The target was a bacterial CSD domain-containing protein.

Target sequence: MPTGPVAAAPLGACEGTVATFDDPRGLGTVITATGITYPFHCANIADGSRSIEVGAGVRWQVVPGRLGRWEASDIRSSERNPQR

Starting antibody Fv, numbered sequentially along each chain: VH: QVQLVQSGAEVKKPGASVKVSCKASGYNITNSGINWMRQAPGQGLEWMGWIAPQINLITYADKFQGRVTFTLDTSISTAYMELSRLRSDDTAVYYCARQDLFAGGAFFDYWGQGTLVTVSS VL: DVVMTQSPLSLPVTLGQPASISCRSSQSLELNPGQYLLHWYLQKPGQSPQLLIYLGSFRDSGVPDRFSGSGSGTDFTLKISRVEAEDVGVYYCMQGLELPRTFGQGTKLEIK

Computed backbone of the complex, before any changes:
Amino acid sequence: MPTGPVAAAPLGACEGTVATFDDPRGLGTVITATGITYPFHCANIADGSRSIEVGAGVRWQVVPGRLGRWEASDIRSSERNPQR
Amino acid sequence: QVQLVQSGAEVKKPGASVKVSCKASGYNITNSGINWMRQAPGQGLEWMGWIAPQINLITYADKFQGRVTFTLDTSISTAYMELSRLRSDDTAVYYCARQDLFAGGAFFDYWGQGTLVTVSS
Amino acid sequence: DVVMTQSPLSLPVTLGQPASISCRSSQSLELNPGQYLLHWYLQKPGQSPQLLIYLGSFRDSGVPDRFSGSGSGTDFTLKISRVEAEDVGVYYCMQGLELPRTFGQGTKLEIK
Repeated sequence: MPTGPVAAAPLGACEGTVATFDDPRGLGTVITATGITYPFHCANIADGSRSIEVGAGVRWQVVPGRLGRWEASDIRSSERNPQR
Repeated sequence: QVQLVQSGAEVKKPGASVKVSCKASGYNITNSGINWMRQAPGQGLEWMGWIAPQINLITYADKFQGRVTFTLDTSISTAYMELSRLRSDDTAVYYCARQDLFAGGAFFDYWGQGTLVTVSS
Repeated sequence: DVVMTQSPLSLPVTLGQPASISCRSSQSLELNPGQYLLHWYLQKPGQSPQLLIYLGSFRDSGVPDRFSGSGSGTDFTLKISRVEAEDVGVYYCMQGLELPRTFGQGTKLEIK
């Protein structure tokens, strides 16, 4: 379904910032420039480190999660010349 | 329990500035953003902008850009909104509201009690 | 800016009867399939707004189940199955998809 010329970010690819990270539980959220957050598990940090800094610039894939929620997967550092 | 307590009512003259405080308790303020709204007497709600300084996000609504400043003092868990060059049509109740950054959807789950700012000569 | 339009603006209701409030947005509020960035607030007389419904249909903690939200795309509805005296106030929809956040004009519900 088309969402028009000012539509929300495309399914799959998003860019933004790590908003929260609960290191003991390995749970966090990433946030877009418009203030929309997606939860993630530390296992979905692409470099395998299982840890990430709040405020870091990142890209991710939006995937279906548990209980019908949308989650961030394949979380990577932002590119120097980002494409959407 | 989560609570947002705002500073008391203010009476100002045109051209002055006002600084409204919003003290948060019952949660970790660094895991949230603070949104500011206002409501002119008998009117609806207007979003002024928001701040989440832990992640370097601040946005001011265009209408207030250049006149409003949001700050946060984490040592006392208090957010501030300062509005300068006041006009009579800035008379309103000003609200702070929490946006939990662990939750999705950009909604405001807790609101302060409001601060009436009256601008008159 | 996303324009939010509520109807009716004034809603007198007989105690115990159902009430329905419409909110229409100038663009779709669906971010991902099934995810609608539309929220409802109630401002009771003399109080600050309080969250009722988030993401189109989820009730906030402590909100009675006589309140329900539905809709998709650009058209959303808040329903109260049986109005009680404590439901009096002004109801606002708000969109969370775009900045600036924008509210509907409000619907004043009162007992007639």

All structures and binding effects described here were computed, and none was tested experimentally.

The first round combined heavy-chain L101->S with light-chain L37->Y/R101->E. L101 had rested on target A19 and hydrogen-bonded through its backbone to target T29, while L37 had touched target I36 and R101 had bonded to the backbone of target T34. The predicted effect was strongly negative. Y37 still met I36, but S101 and E101 only grazed the target, and the pose shifted. The lost hydrogen bonds and packing probably outweighed contacts gained elsewhere, although no single swap could be blamed.

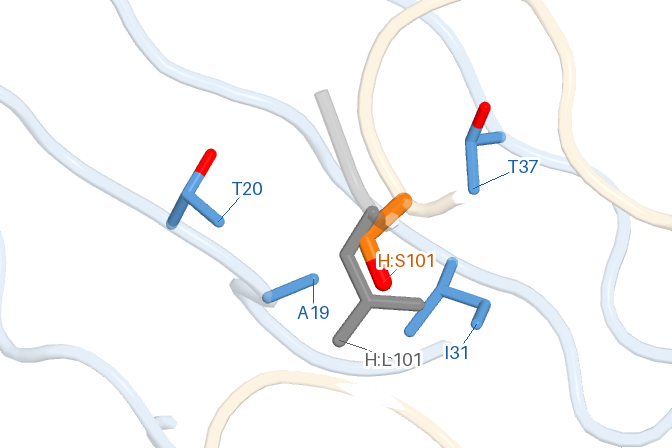
Heavy-chain L101->S is shown with target A19, T20, I31 and T37, with the old side chain in gray, the new one in orange and target residues in blue. The close-ups each come from a single predicted structure, whose polar contacts are dashed; the text follows the consensus of the predictions, so the two can differ.

Round two, again made from the starting design, introduced heavy-chain L57->M in CDR-H2, where leucine had lain against target I31. The swap was computed to be favorable, and this design became the reference, the best so far and the basis for further swaps. Methionine kept I31 and also reached target A33, suggesting that a longer, flexible side chain covered more of this nonpolar patch.

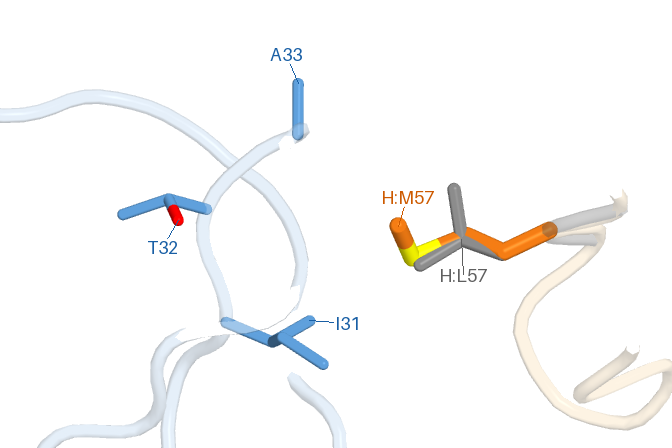
Heavy-chain L57->M is shown beside target I31, T32 and A33.

Round three joined heavy-chain G104->D to light-chain P33->S/L99->G. In the reference, G104 had skimmed target T37, P33 had packed against target W70 and bonded to it through its own backbone, and L99 had covered target T34. The combination was predicted to diminish binding. D104 formed a salt bridge with target R69, but S33 kept only the backbone bond and G99 made no lasting contact. Reduced light-chain packing may have been responsible, though the aspartate could also have contributed.

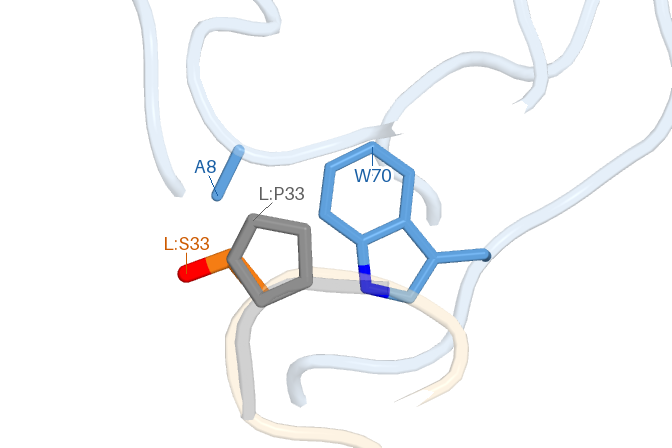
Light-chain P33->S is shown with target A8 and W70.

In round four, heavy-chain G104->Q alone replaced the CDR-H3 glycine that had brushed target T37. The predicted effect was positive, and the swap was carried forward. Glutamine hydrogen-bonded to the backbone of T37, so its amide apparently supplied a link to this target strand that glycine, having no side chain, could not.

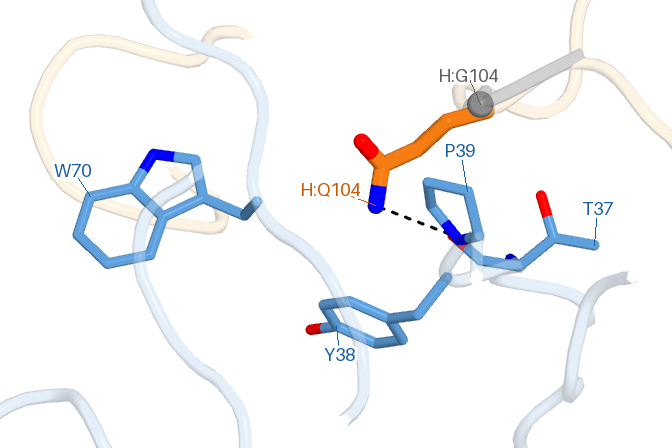
Heavy-chain G104->Q is shown near target T37, Y38, P39 and W70.

Round five tested heavy-chain A106->N, at a CDR-H3 position in marginal contact with target G35. It was computed to be unfavorable. Asparagine bonded to the G35 backbone, but heavy-chain Q99 lost its own bond there, heavy-chain W50 left G35, and light-chain Q35 left target W70. The new bond seemed to come at the expense of an established network.

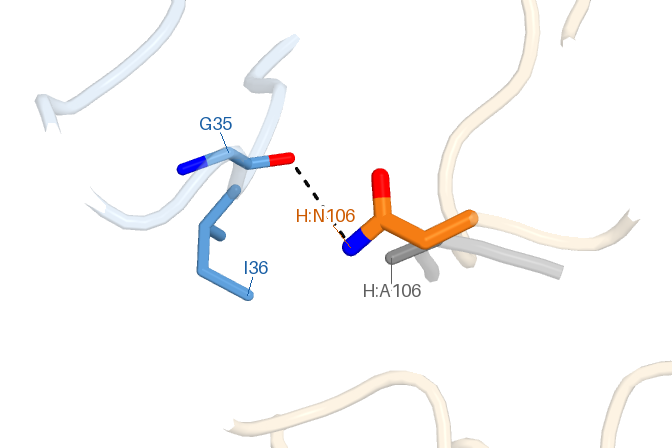
Heavy-chain A106->N is shown with target G35 and I36.

Round six made the heavy-chain swaps F102->W/A103->L in CDR-H3. F102 had leaned on target T20, and the backbone of A103 had bonded to target T37. The pair was predicted to boost binding and entered the reference. W102 spread across target T20, F21, D22, L27 and G28, and L103 retained the backbone bond, although heavy-chain N31 lost touch with T20. The broad indole ring was the likelier source of the gain, but neither swap was tested alone.

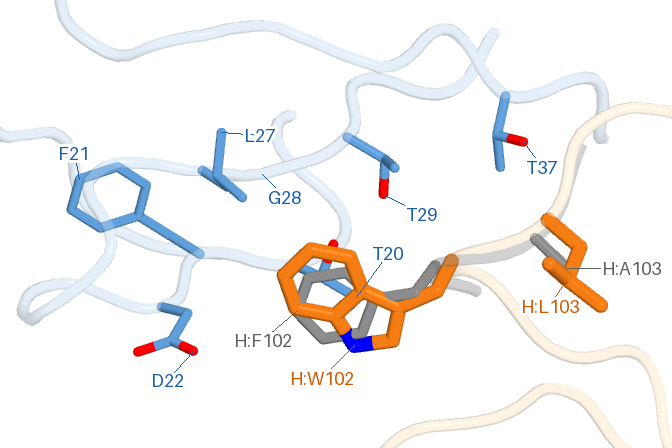
Heavy-chain F102->W/A103->L is shown with target T20, F21, D22, L27, G28 and T37.

Round seven applied heavy-chain Q104->A to a glutamine that now bonded to the backbones of target T37 and W70. This was predicted to be damaging. Alanine held T37 only through its own backbone, which supported the view that the glutamine side chain made useful hydrogen bonds.

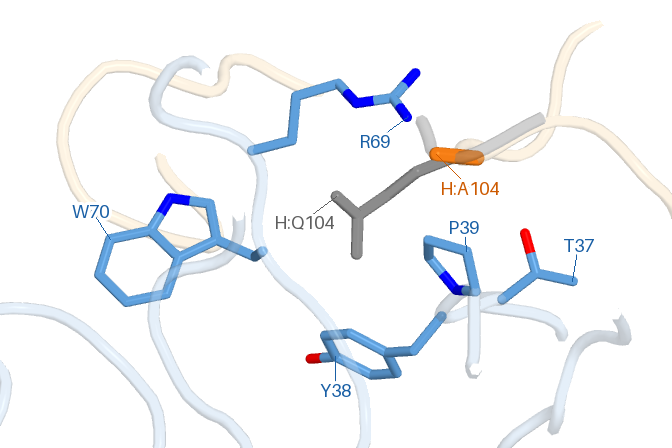
Heavy-chain Q104->A is shown among target T37, Y38, P39, R69 and W70.

In round eight, heavy-chain Q104->E exchanged the same amide, with its bonds to target T37 and W70, for a carboxylate. The result was computed to be highly unfavorable. Glutamate nevertheless packed against target R69 and W70, formed a salt bridge with R69 and bonded to the W70 backbone. Its side chain did not bond to the T37 backbone, however. Unlike an amide, a carboxylate cannot donate a hydrogen bond and is particularly costly to remove from water, which may have outweighed the salt bridge.

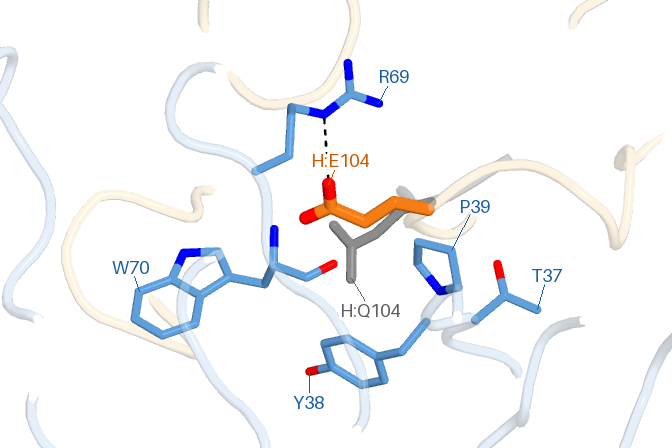
Heavy-chain Q104->E is shown among target T37, Y38, P39, R69 and W70.

Round nine placed heavy-chain M57->R where methionine had covered target I31 and A33. The swap was predicted to be tolerated, without an advantage, so methionine stayed. Arginine hydrogen-bonded to target T17 and the backbone of target T32, while heavy-chain I55 lost its packing against T17. Polar contacts appeared to replace nonpolar ones at about equal value.

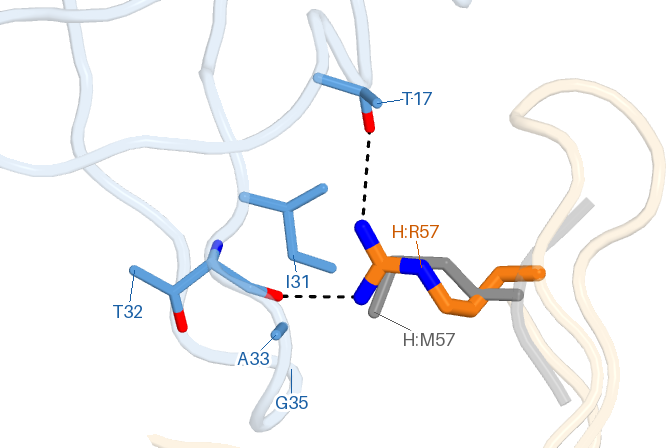
Heavy-chain M57->R is shown with target T17, I31, T32 and A33.

Round ten combined heavy-chain I55->Y/Q104->V with light-chain L97->F. I55 had sat against target T17, A19 and I31, Q104 had bonded to the target backbone at T37 and W70, and L97 had only skirted target T34 and I36. Predicted binding was greatly diminished. Y55 lay instead against target V54 and G55, V104 traded the hydrogen bonds for contact with target P39, and F97 remained peripheral. Heavy-chain W50 also lost I31. Disruption of both the I31 patch and the backbone bonds was a plausible cause.

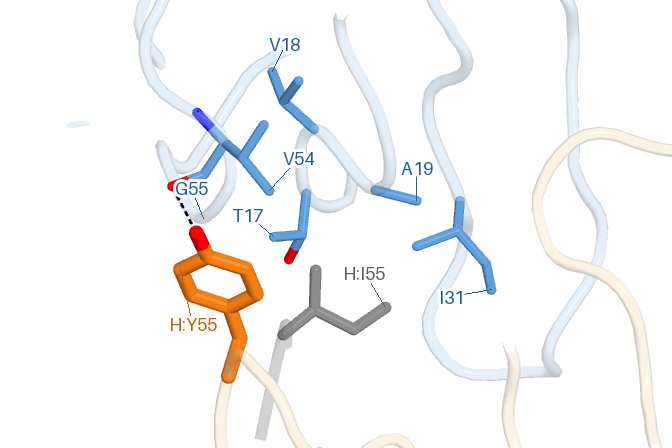
Heavy-chain I55->Y is shown with target T17, A19, I31, V54 and G55.

Round eleven brought together heavy-chain M57->V/L103->V and light-chain L99->S. On the target, M57 had touched I31 and A33, the L103 backbone had bonded to T37, and L99 had rested on T34. The set was predicted to be severely damaging. V103 preserved the bond, but neither V57 nor S99 held a steady contact, and heavy-chain W50 lost target G35. The shorter side chains at 57 and 99 probably could not reach the target.

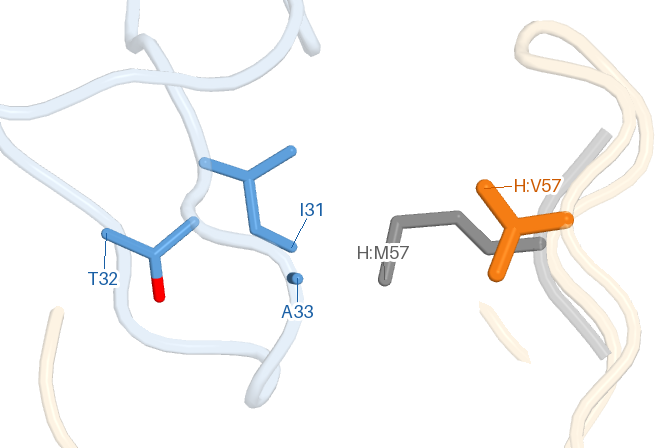
Heavy-chain M57->V is shown beside target I31, T32 and A33.

Round twelve paired heavy-chain T30->L with light-chain Q35->L/G96->A. T30 had made no persistent contact, Q35 had lain against target W70, and G96 had grazed target I36. Together the swaps were predicted to be advantageous, and all three were retained. Their own contacts were essentially unchanged, but heavy-chain Q54 now met target V54 and light-chain L55 met target R69. Leucine may have suited the W70 ring better, or the loops may have settled differently; the contacts did not single out a cause.

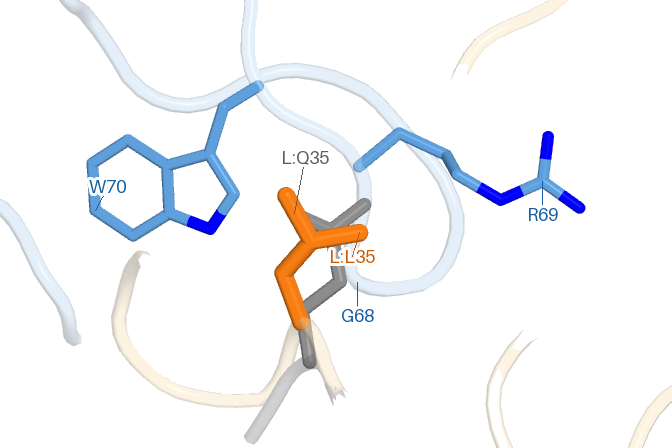
Light-chain Q35->L is shown with target G68, R69 and W70.

Round thirteen introduced heavy-chain W102->H and light-chain L97->H. The tryptophan had spanned target T20, F21, D22, L27 and G28, whereas the leucine had scarcely reached target T34. The predicted effect was neutral, and the reference stood. H102 touched only T20, and H97 stayed marginal. The contacts did not explain why the smaller footprint cost so little, which cautioned against crediting round six to tryptophan alone.

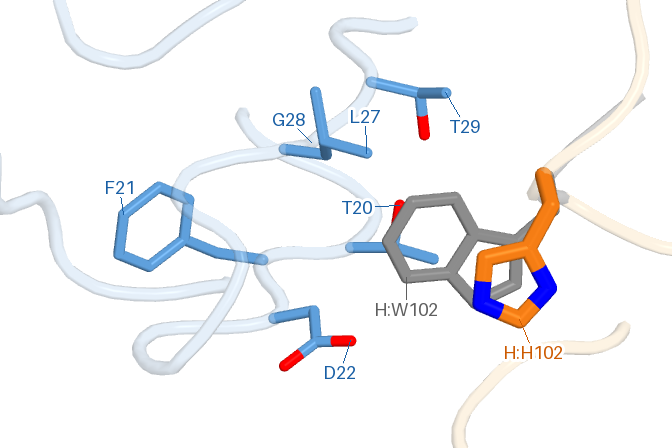
Heavy-chain W102->H is shown with target T20, F21, D22, L27 and G28.

In round fourteen, light-chain P33->N replaced the CDR-L1 proline that had both packed against target W70 and bonded to it through the backbone. The predicted effect was negative. Asparagine made no stable contact, and light-chain L31, N32 and L35 lost their interactions with target I36, Y38 and W70, respectively. The rigid proline had probably held the loop in a shape that fitted this surface.

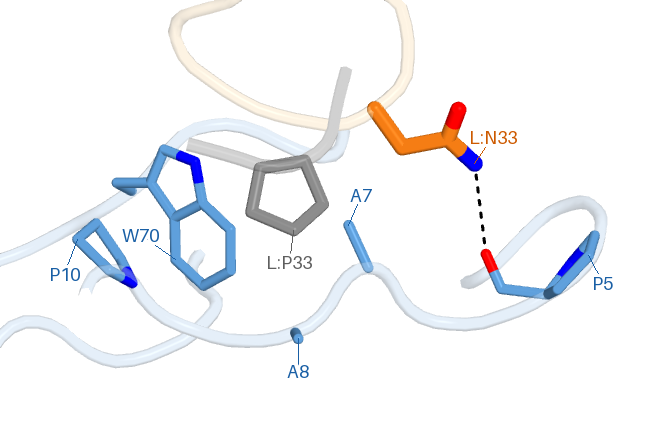
Light-chain P33->N is shown near target P5, A7, A8, P10 and W70.

Round fifteen examined light-chain L37->M, at a CDR-L1 position adjoining target I36. The swap was predicted to be tolerated but brought no gain and was not kept. Methionine maintained the I36 contact, although heavy-chain Q104 lost the bond from its backbone to target T37. Either nonpolar side chain seemed adequate here.

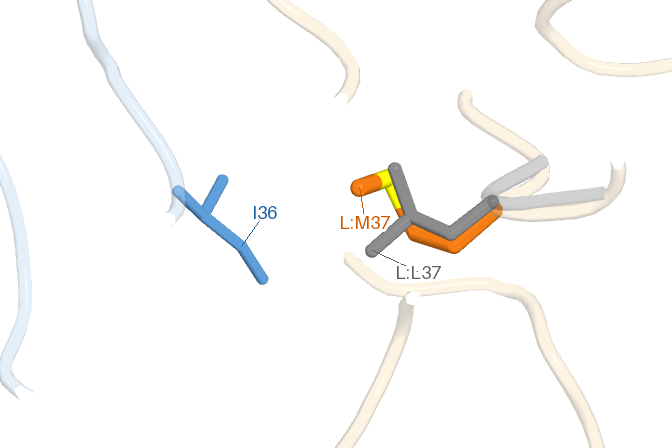
Light-chain L37->M is shown beside target I36.

Round sixteen combined heavy-chain I29->V with light-chain F58->N. I29 had no consistent target contact, and F58, in CDR-H3's partner chain at CDR-L2, had lightly brushed target L67 and R69. Computed binding was about the same, leaving the reference unchanged. Neither new residue engaged the target, and light-chain L55 lost R69, suggesting that this edge of the interface contributed little.

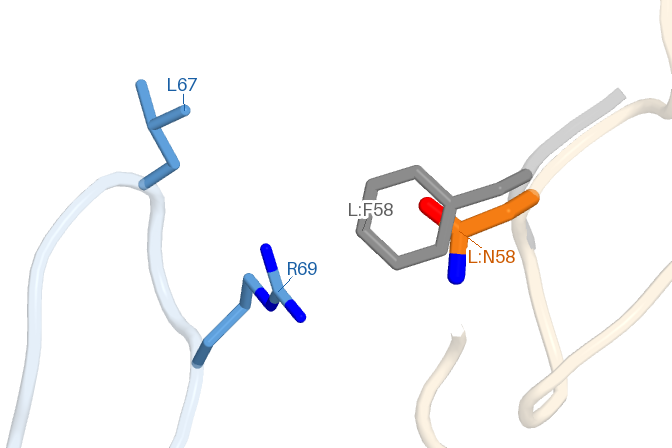
Light-chain F58->N is shown with target L67 and R69.

The best design overall was that of round twelve, carrying heavy-chain T30->L/L57->M/F102->W/A103->L/G104->Q and light-chain Q35->L/G96->A. It was computed to be far more favorable than the start, and its interface was modeled with confidence.

Final sequence: VH: QVQLVQSGAEVKKPGASVKVSCKASGYNILNSGINWMRQAPGQGLEWMGWIAPQINMITYADKFQGRVTFTLDTSISTAYMELSRLRSDDTAVYYCARQDLWLQGAFFDYWGQGTLVTVSS VL: DVVMTQSPLSLPVTLGQPASISCRSSQSLELNPGLYLLHWYLQKPGQSPQLLIYLGSFRDSGVPDRFSGSGSGTDFTLKISRVEAEDVGVYYCMQALELPRTFGQGTKLEIK

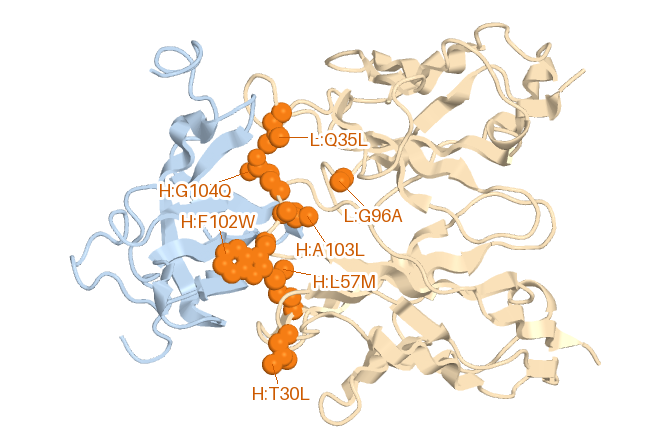
The final complex is shown with the target in pale blue, the binder in pale orange and the side chains that differ from the start as orange spheres.

Overall, the predictions favored nonpolar packing around a set of hydrogen bonds to the target backbone. At heavy-chain 104 they preferred the neutral amide of glutamine, bonded to target T37 and W70, over glycine, alanine or glutamate. Heavy-chain 57 was best served by a long side chain, methionine or arginine, with heavy-chain W50 and I55 covering target I31. Heavy-chain W102 and L103 were favored as a pair, although histidine appeared acceptable at 102. In the light chain, the models favored proline at 33 against target W70 and leucine or methionine at 37 against target I36. They also supported keeping heavy-chain I55 and L101 and light-chain L99 and R101, though these were changed only in combinations. They argued against shortening side chains that reach target I31 to T34, placing an acid at heavy-chain 104 even when it pairs with target R69, and adding a polar group at heavy-chain 106 that competes with heavy-chain Q99 for target G35.